User: What chemical problem does this site on the DUF5050 domain-containing protein from Lachnoclostridium phytofermentans pose for a nanobody?

Target: MIATDLPLTEEYGYLIRYFIYKDKILYIDEKDNNKIYIMNNDGTEKKELIDINVESMLISEDGTIYTVSRTFEEGMIIQTFNMDGEQLKTILSGRRYNYQLLGLVDDYIYYYDDQGEGNGETGRIKIDGTGNEILGIKLEE

Starting nanobody: QVQLQESGGGLVQAGGSLRLSCAVSGITIEGHSMYWYRQAPGKQRELVAIIWRGDITEYADSAKGRFTISRDNTKNTVYLQMDNLKPEDTAVYYCNAVFRDIDYWGQGTQVTVSS

The two are predicted to dock like this:
Amino acid sequence: MIATDLPLTEEYGYLIRYFIYKDKILYIDEKDNNKIYIMNNDGTEKKELIDINVESMLISEDGTIYTVSRTFEEGMIIQTFNMDGEQLKTILSGRRYNYQLLGLVDDYIYYYDDQGEGNGETGRIKIDGTGNEILGIKLEE
Amino acid sequence: QVQLQESGGGLVQAGGSLRLSCAVSGITIEGHSMYWYRQAPGKQRELVAIIWRGDITEYADSAKGRFTISRDNTKNTVYLQMDNLKPEDTAVYYCNAVFRDIDYWGQGTQVTVSS
């Protein structure tokens, strides 16, 4: 049995996204200021990994943790951490409505820039911080 | 058009409480982050409190434990409950929203805390 200690099901219908990397499970704990926690895949050795106010996260194949977090004066920030919880770099920040990470494809981070009331836009930025752009491509021609 | 209107300021003795209100029109606050700033005489405007989408809150160090930001989405109104007020809290308080990278501000409400 992989880890079964889910903090959500008895309180509300909000979802906690779990992220598996090798023998570890990471999750964002909304009950603890949206910090990132880590545990073994059997649910043992649960501990706080990263003390930031996370909106969303993804883990790359090499174990880099990509986060979007809320900051008091800089708005939303996209930054990276290693599996020991050490910050590696800041990729993008600014006072914006809301970023949500959609995925990592090749050397791009794809994100949704939620503008409220269903009017969001998809964007992408390279993992080196260059090439930030909003994708306005029509899918039907 | 987006409009923000603050109210609830006034004169209060140190240790007292005030509740500020920010009535918002032109946007639905439920889908937006809302902010309270203040500006004391001769000082730069400073951020006091944030209520993020989903009602996640954050506060300046000077406000933690004393101020509470909240909102009522049915009234489209944001609140700042200020307790244990101190003379250094004297300022004009502003409600703020950011929409499509534009800052929208109210006209402000004066809070004066006497010693």

Advisor: The site mixes aromatic rings with charged and amide side chains, so a binder must cover hydrophobic surface without leaving buried polar groups unpaired. All structures and binding effects here are computed, not measured. Numbering is sequential along each chain, and residues are the nanobody's unless marked as the target's.

User: Y35 in CDR1 grazes target R95. Does Y35L hurt binding?

Advisor: Yes, predicted binding suffers badly, and no reliable pose emerges. So light a contact doesn't explain the loss, though the ring may support neighbouring side chains.

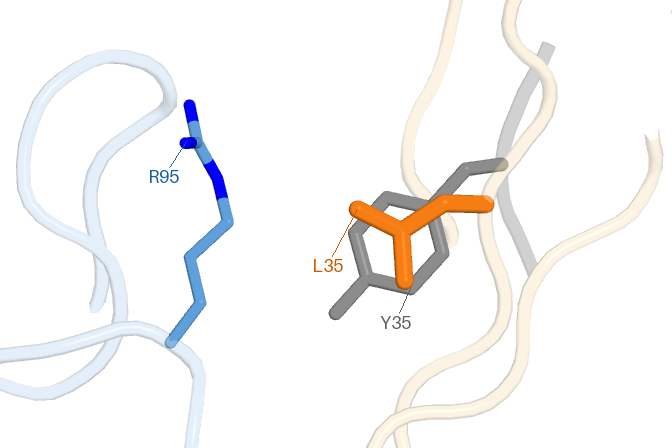
Y35L beside target R95, with the old side chain gray, the new one orange and target residues blue. Dashes in these pictures mark polar contacts in a single prediction; the text counts only contacts that most of the models share.

User: N96 in CDR3 hydrogen-bonds to target R95. Should N96H go into affinity maturation?

Advisor: No; it is predicted to undermine binding. The pose is uncertain, but a bulkier ring may be unable to reproduce that bond.

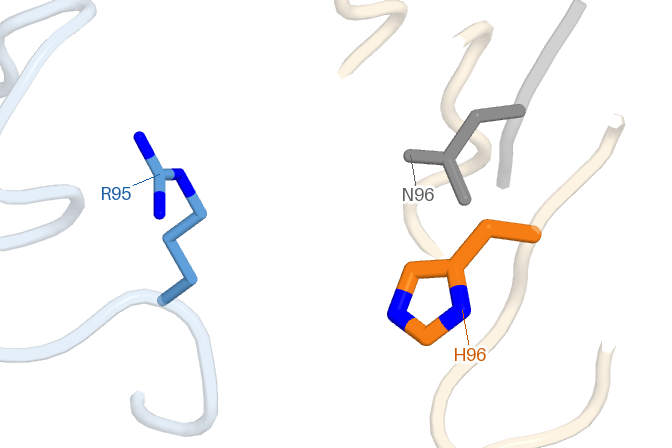
N96H beside target R95.

User: Would N96Q, which keeps an amide at that contact, beat the parent?

Advisor: Probably not; it is expected to fall far short, again without a dependable pose. Both replacements suggest that asparagine's short reach matters.

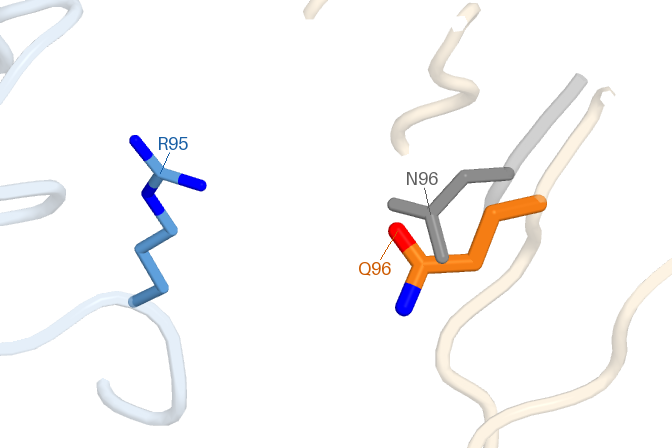
N96Q beside target R95.

User: S33 in CDR1 brushes target Y97. S33N: good idea or bad idea?

Advisor: Good idea; predicted affinity rises, and this candidate becomes the parent. N33 hydrogen-bonds to target N98, plausibly because the amide reaches farther than serine. R53 also gains a salt bridge to target E55, and D101 rests against target R96.

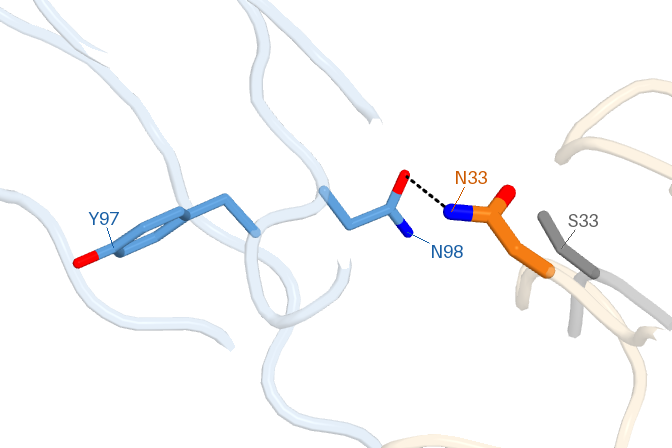
S33N with target Y97 and N98.

User: N33 bonds to target N98, while CDR3's V98 and D101 lie against target R96, D101 with a salt bridge. Do N33Y, V98W and D101S make a weaker or stronger partner?

Advisor: Much weaker, as modelled. Y33 hydrogen-bonds to target E55 and R70, W98 to the target's R96 backbone, and S101 to target Q115. But the salt bridges to target R96 and E55 go, and W52 leaves target G75 and M76. The larger rings may displace the binder, though no mutation can be singled out.

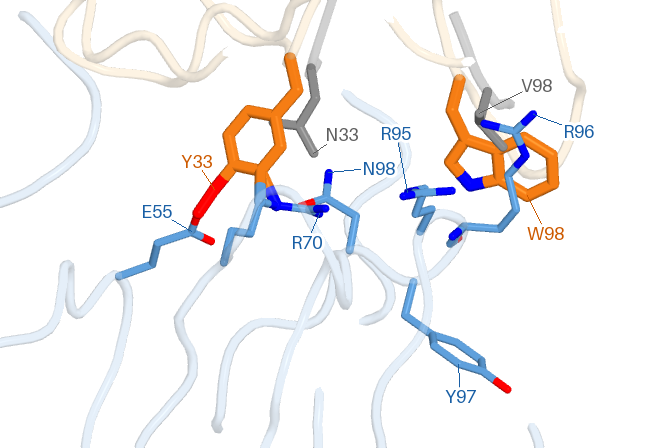
N33Y and V98W with target E55, R70, R96 and N98.

User: R53 in CDR2 pairs with target E55, hydrogen-bonds to target N98 and touches target Q100. I need at least the parent's binding. Does R53K clear that bar?

Advisor: Yes, it is predicted to match the parent, which stays. K53 touches target N98 and pairs with target D114, while T28 bonds to target E117. Either cation can apparently find an acidic partner.

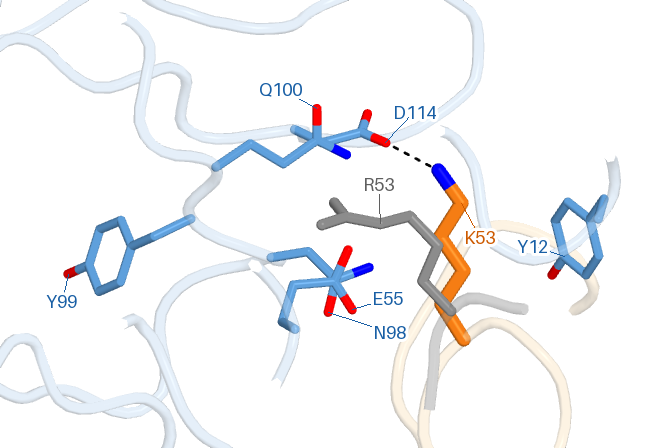
R53K with target E55, N98, Q100 and D114.

User: V98 sits against target R96. Does V98I hurt binding?

Advisor: No, computed binding is essentially unchanged, and valine stays. I98 touches target R95 as well as R96, suggesting room for an extra methyl group but little reward.

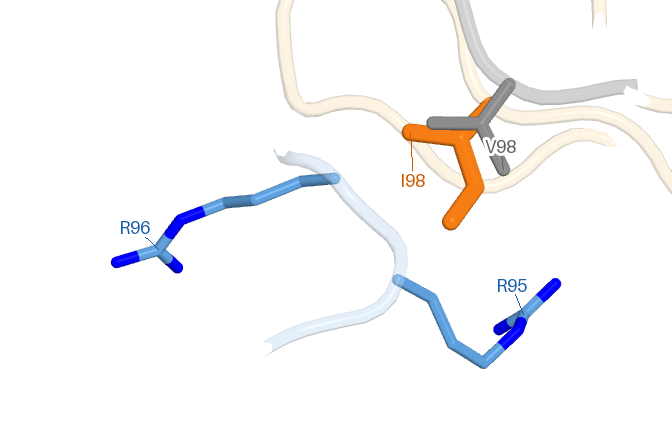
V98I with target R95 and R96.

User: Y59 in CDR2 skims target F72, R100 in CDR3 skims target Q115 and N119, and D101 pairs with target R96. Should Y59F, R100K and D101E go into maturation?

Advisor: Optional; predicted binding is unaffected, so the parent stands. F59 and K100 remain marginal contacts, E101 keeps the salt bridge, and T28 bonds to target E117. These conservative swaps probably preserve the chemistry that counts.

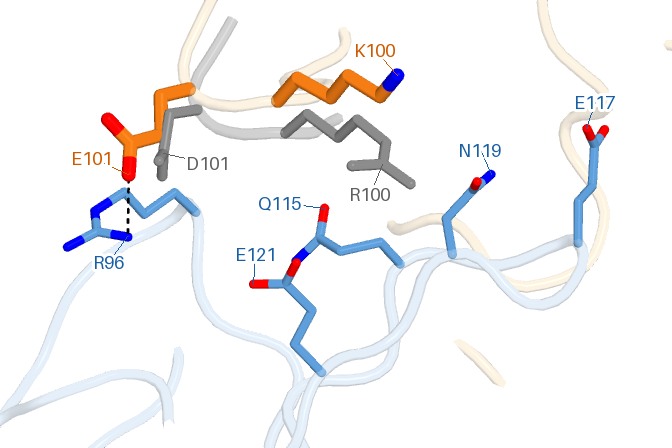
R100K and D101E with target R96, Q115 and N119.

User: I50 in CDR2 leans on target F72, and D103 in CDR3 forms a salt bridge with target R95. Would I50A with D103E beat the parent?

Advisor: Probably not; it is predicted to fall far behind, with no trustworthy pose. Alanine may leave a hydrophobic gap, or the longer acid may misplace its charge.

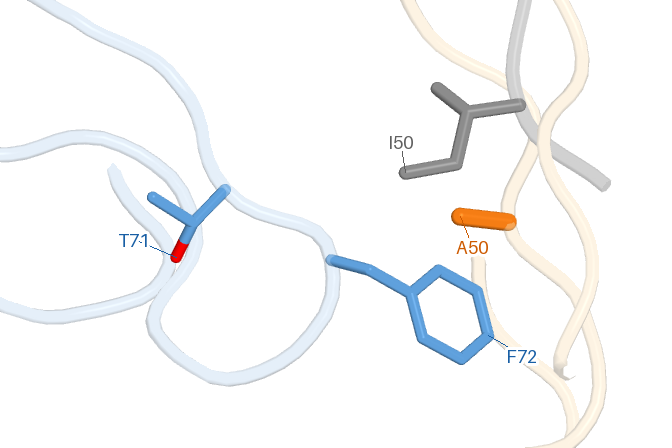
I50A with target T71 and F72.

User: I56 in CDR2 lies along target R70. I56K: good idea or bad idea?

Advisor: Bad idea; modelled binding drops. K56 hydrogen-bonds to target N53 and contacts appear elsewhere, but W52 loses target M76. A cation probably suits the arginine's surroundings less than a hydrocarbon does.

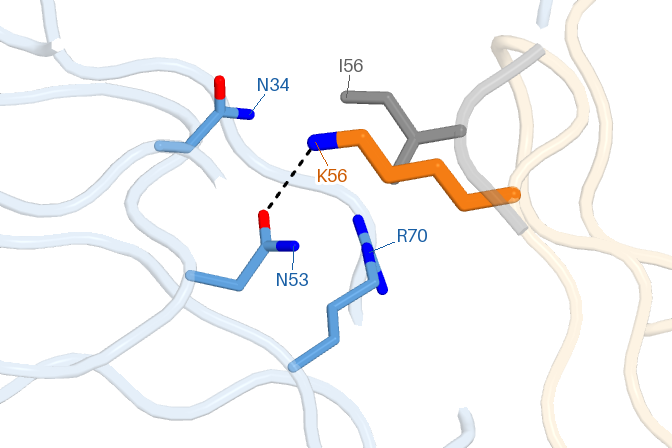
I56K with target N34, N53 and R70.

User: E58 in CDR2 contacts target F72, while R100 hardly reaches target Q115 and N119. Do E58S and R100L make a weaker or stronger partner?

Advisor: Stronger, by prediction, and both carry forward. S58 still meets target F72, and L100 settles against target N119. H32 and F99 engage target E117, while R53 gives up target E55 and lies against target D114. Shedding charges that are costly to bury may help, but the mutations' shares are unknown.

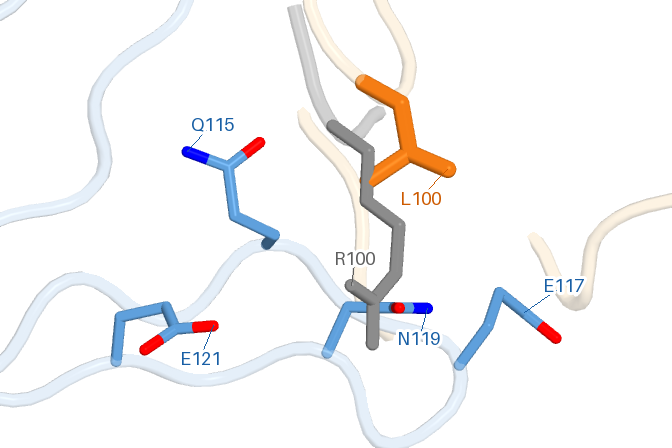
R100L with target Q115, E117 and N119.

User: Y35 grazes target R95, S58 meets target F72, and L100 meets target N119. Does a candidate with Y35W, S58W and L100M at least equal the new parent?

Advisor: No, its predicted binding falls far short, and its placement is unresolved. Two tryptophans may overcrowd the interface.

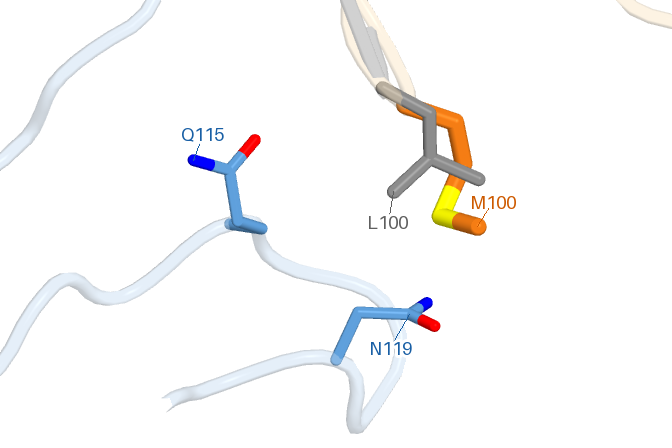
L100M, laid onto the parent's pose, with target Q115 and N119.

User: Does L100T alone, at that contact with target N119, hurt binding?

Advisor: Yes, it is expected to. T100 only brushes target Q115. T28 and Y37 gain hydrogen bonds, but I27 loses its packing with target E117, and H32 its contacts with target G116 and E117. Leucine's longer nonpolar side chain may help seat this edge.

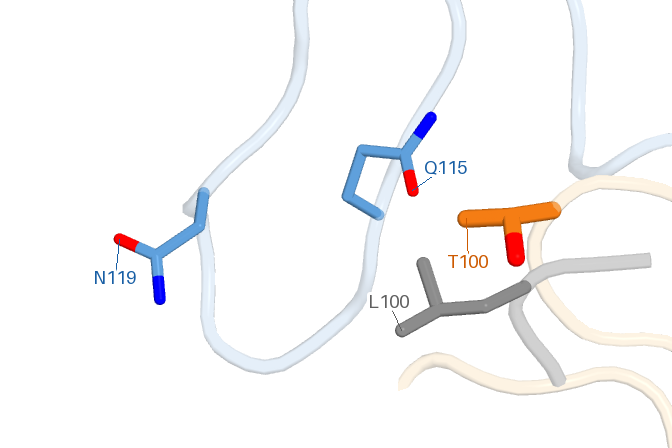
L100T with target Q115 and N119.

User: Y35 lies near target R95, while R53 and D103 form salt bridges with target D114 and R95, respectively. Should Y35S, R53E and D103T go into maturation?

Advisor: No; they severely undermine predicted binding and leave no credible pose. Losing the ring, facing an acid with an acid, or removing an arginine's partner could each contribute.

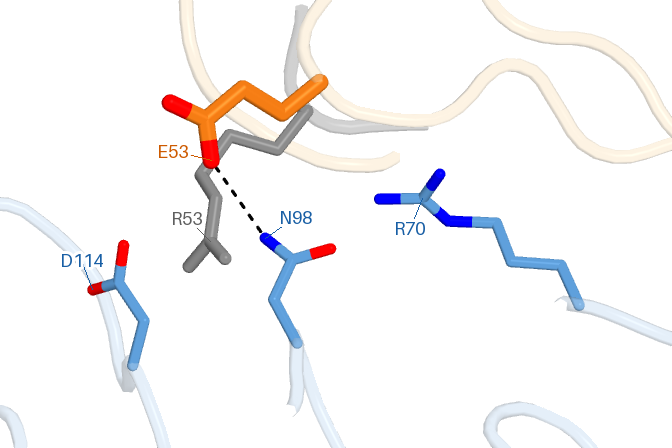
R53E with target R70, N98 and D114.

User: I27 in CDR1 touches target E117, I56 touches target R70, and D101 pairs with target R96. Would I27Y, I56V and D101P together beat the parent?

Advisor: Probably not; computed binding is much poorer. Y27 and V56 keep their positions' partners, but P101 has no lasting contact. H32 loses its bond to target E117, and R53 shifts from target D114 to E55. The lost charge or proline's rigidity may be responsible, though D101P isn't isolated.

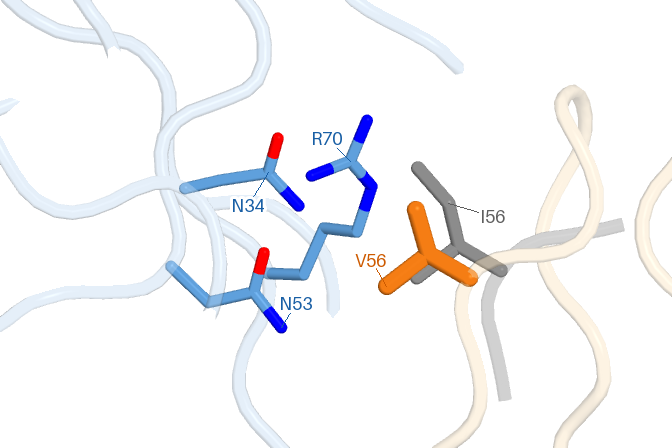
I56V with target N34, N53 and R70.

User: W52 in CDR2 covers target R70, T71, G75 and M76, and I56 shares that arginine. W52Q with I56A: good idea or bad idea?

Advisor: Bad idea; predicted affinity falls. Q52 retains only target R70, A56 loses steady contact, and V98 leaves target R96. New hydrogen bonds from Y35 and Y37 to target R95 apparently cannot replace the nonpolar coverage.

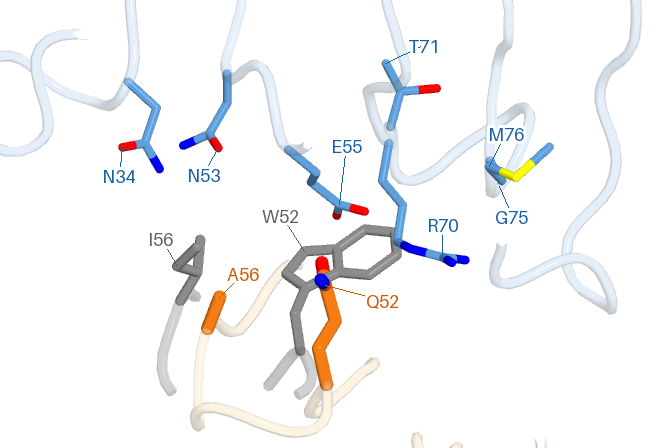
W52Q and I56A with target R70, T71, G75 and M76.

User: N33 bonds to target N98, Y35 grazes target R95, and S58 meets target F72. Do N33A, Y35F and S58M make a weaker or stronger partner?

Advisor: Stronger, as modelled, making this the parent. A33, F35, W52 and V98 gather around target Y97, while M58 spans target N53, R70 and F72. This hydrophobic packing may outweigh the hydrogen bonds lost at positions 33 and 96, though the credit belongs to the set.

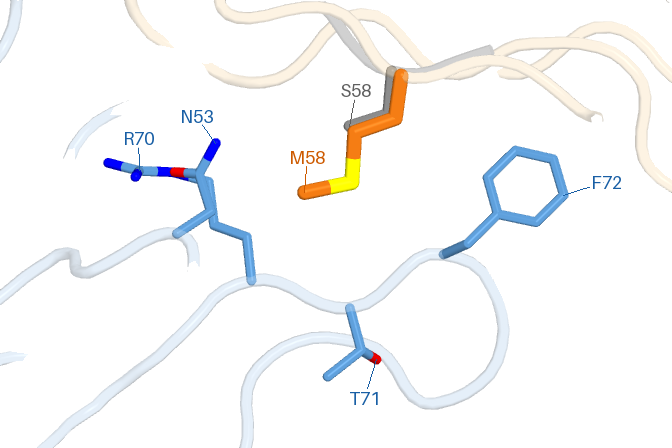
S58M with target N53, R70, T71 and F72.

User: Which design is best overall, and what does this target want?

Advisor: That candidate, which carries S33A, Y35F, E58M and R100L relative to the start. It is predicted to bind far better than the starting nanobody, with a confidently modelled interface.

Final nanobody: QVQLQESGGGLVQAGGSLRLSCAVSGITIEGHAMFWYRQAPGKQRELVAIIWRGDITMYADSAKGRFTISRDNTKNTVYLQMDNLKPEDTAVYYCNAVFLDIDYWGQGTQVTVSS

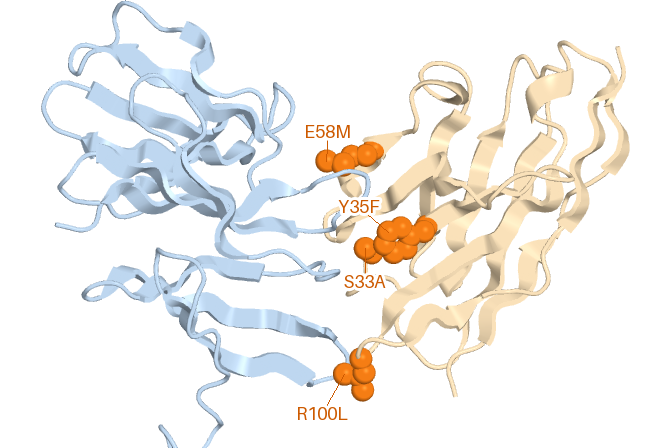
The final complex, with the target pale blue, the binder pale orange and side chains that differ from the start as orange spheres.

The predictions favor a nonpolar core. Small A33 and aromatic F35 join W52 and V98 around target Y97. I50, M58 and framework residues L47 and A60 cover target F72, while W52 and I56 lie against target R70.

Around that core, they favor complementary charges: arginine or lysine at 53 for target D114, an acid at 101 for target R96, and aspartate at 103 for target R95. Leucine at 100 suits target Q115 and N119, with I27, T28, H32 and F99 holding target E117.

They disfavor leucine at 35, histidine or glutamine at 96, lysine at 56 and threonine at 100. Less certainly, because those mutations come in groups, they argue against adding tryptophans, trimming the hydrophobic side chains of CDR2, or removing the charges that form the salt bridges.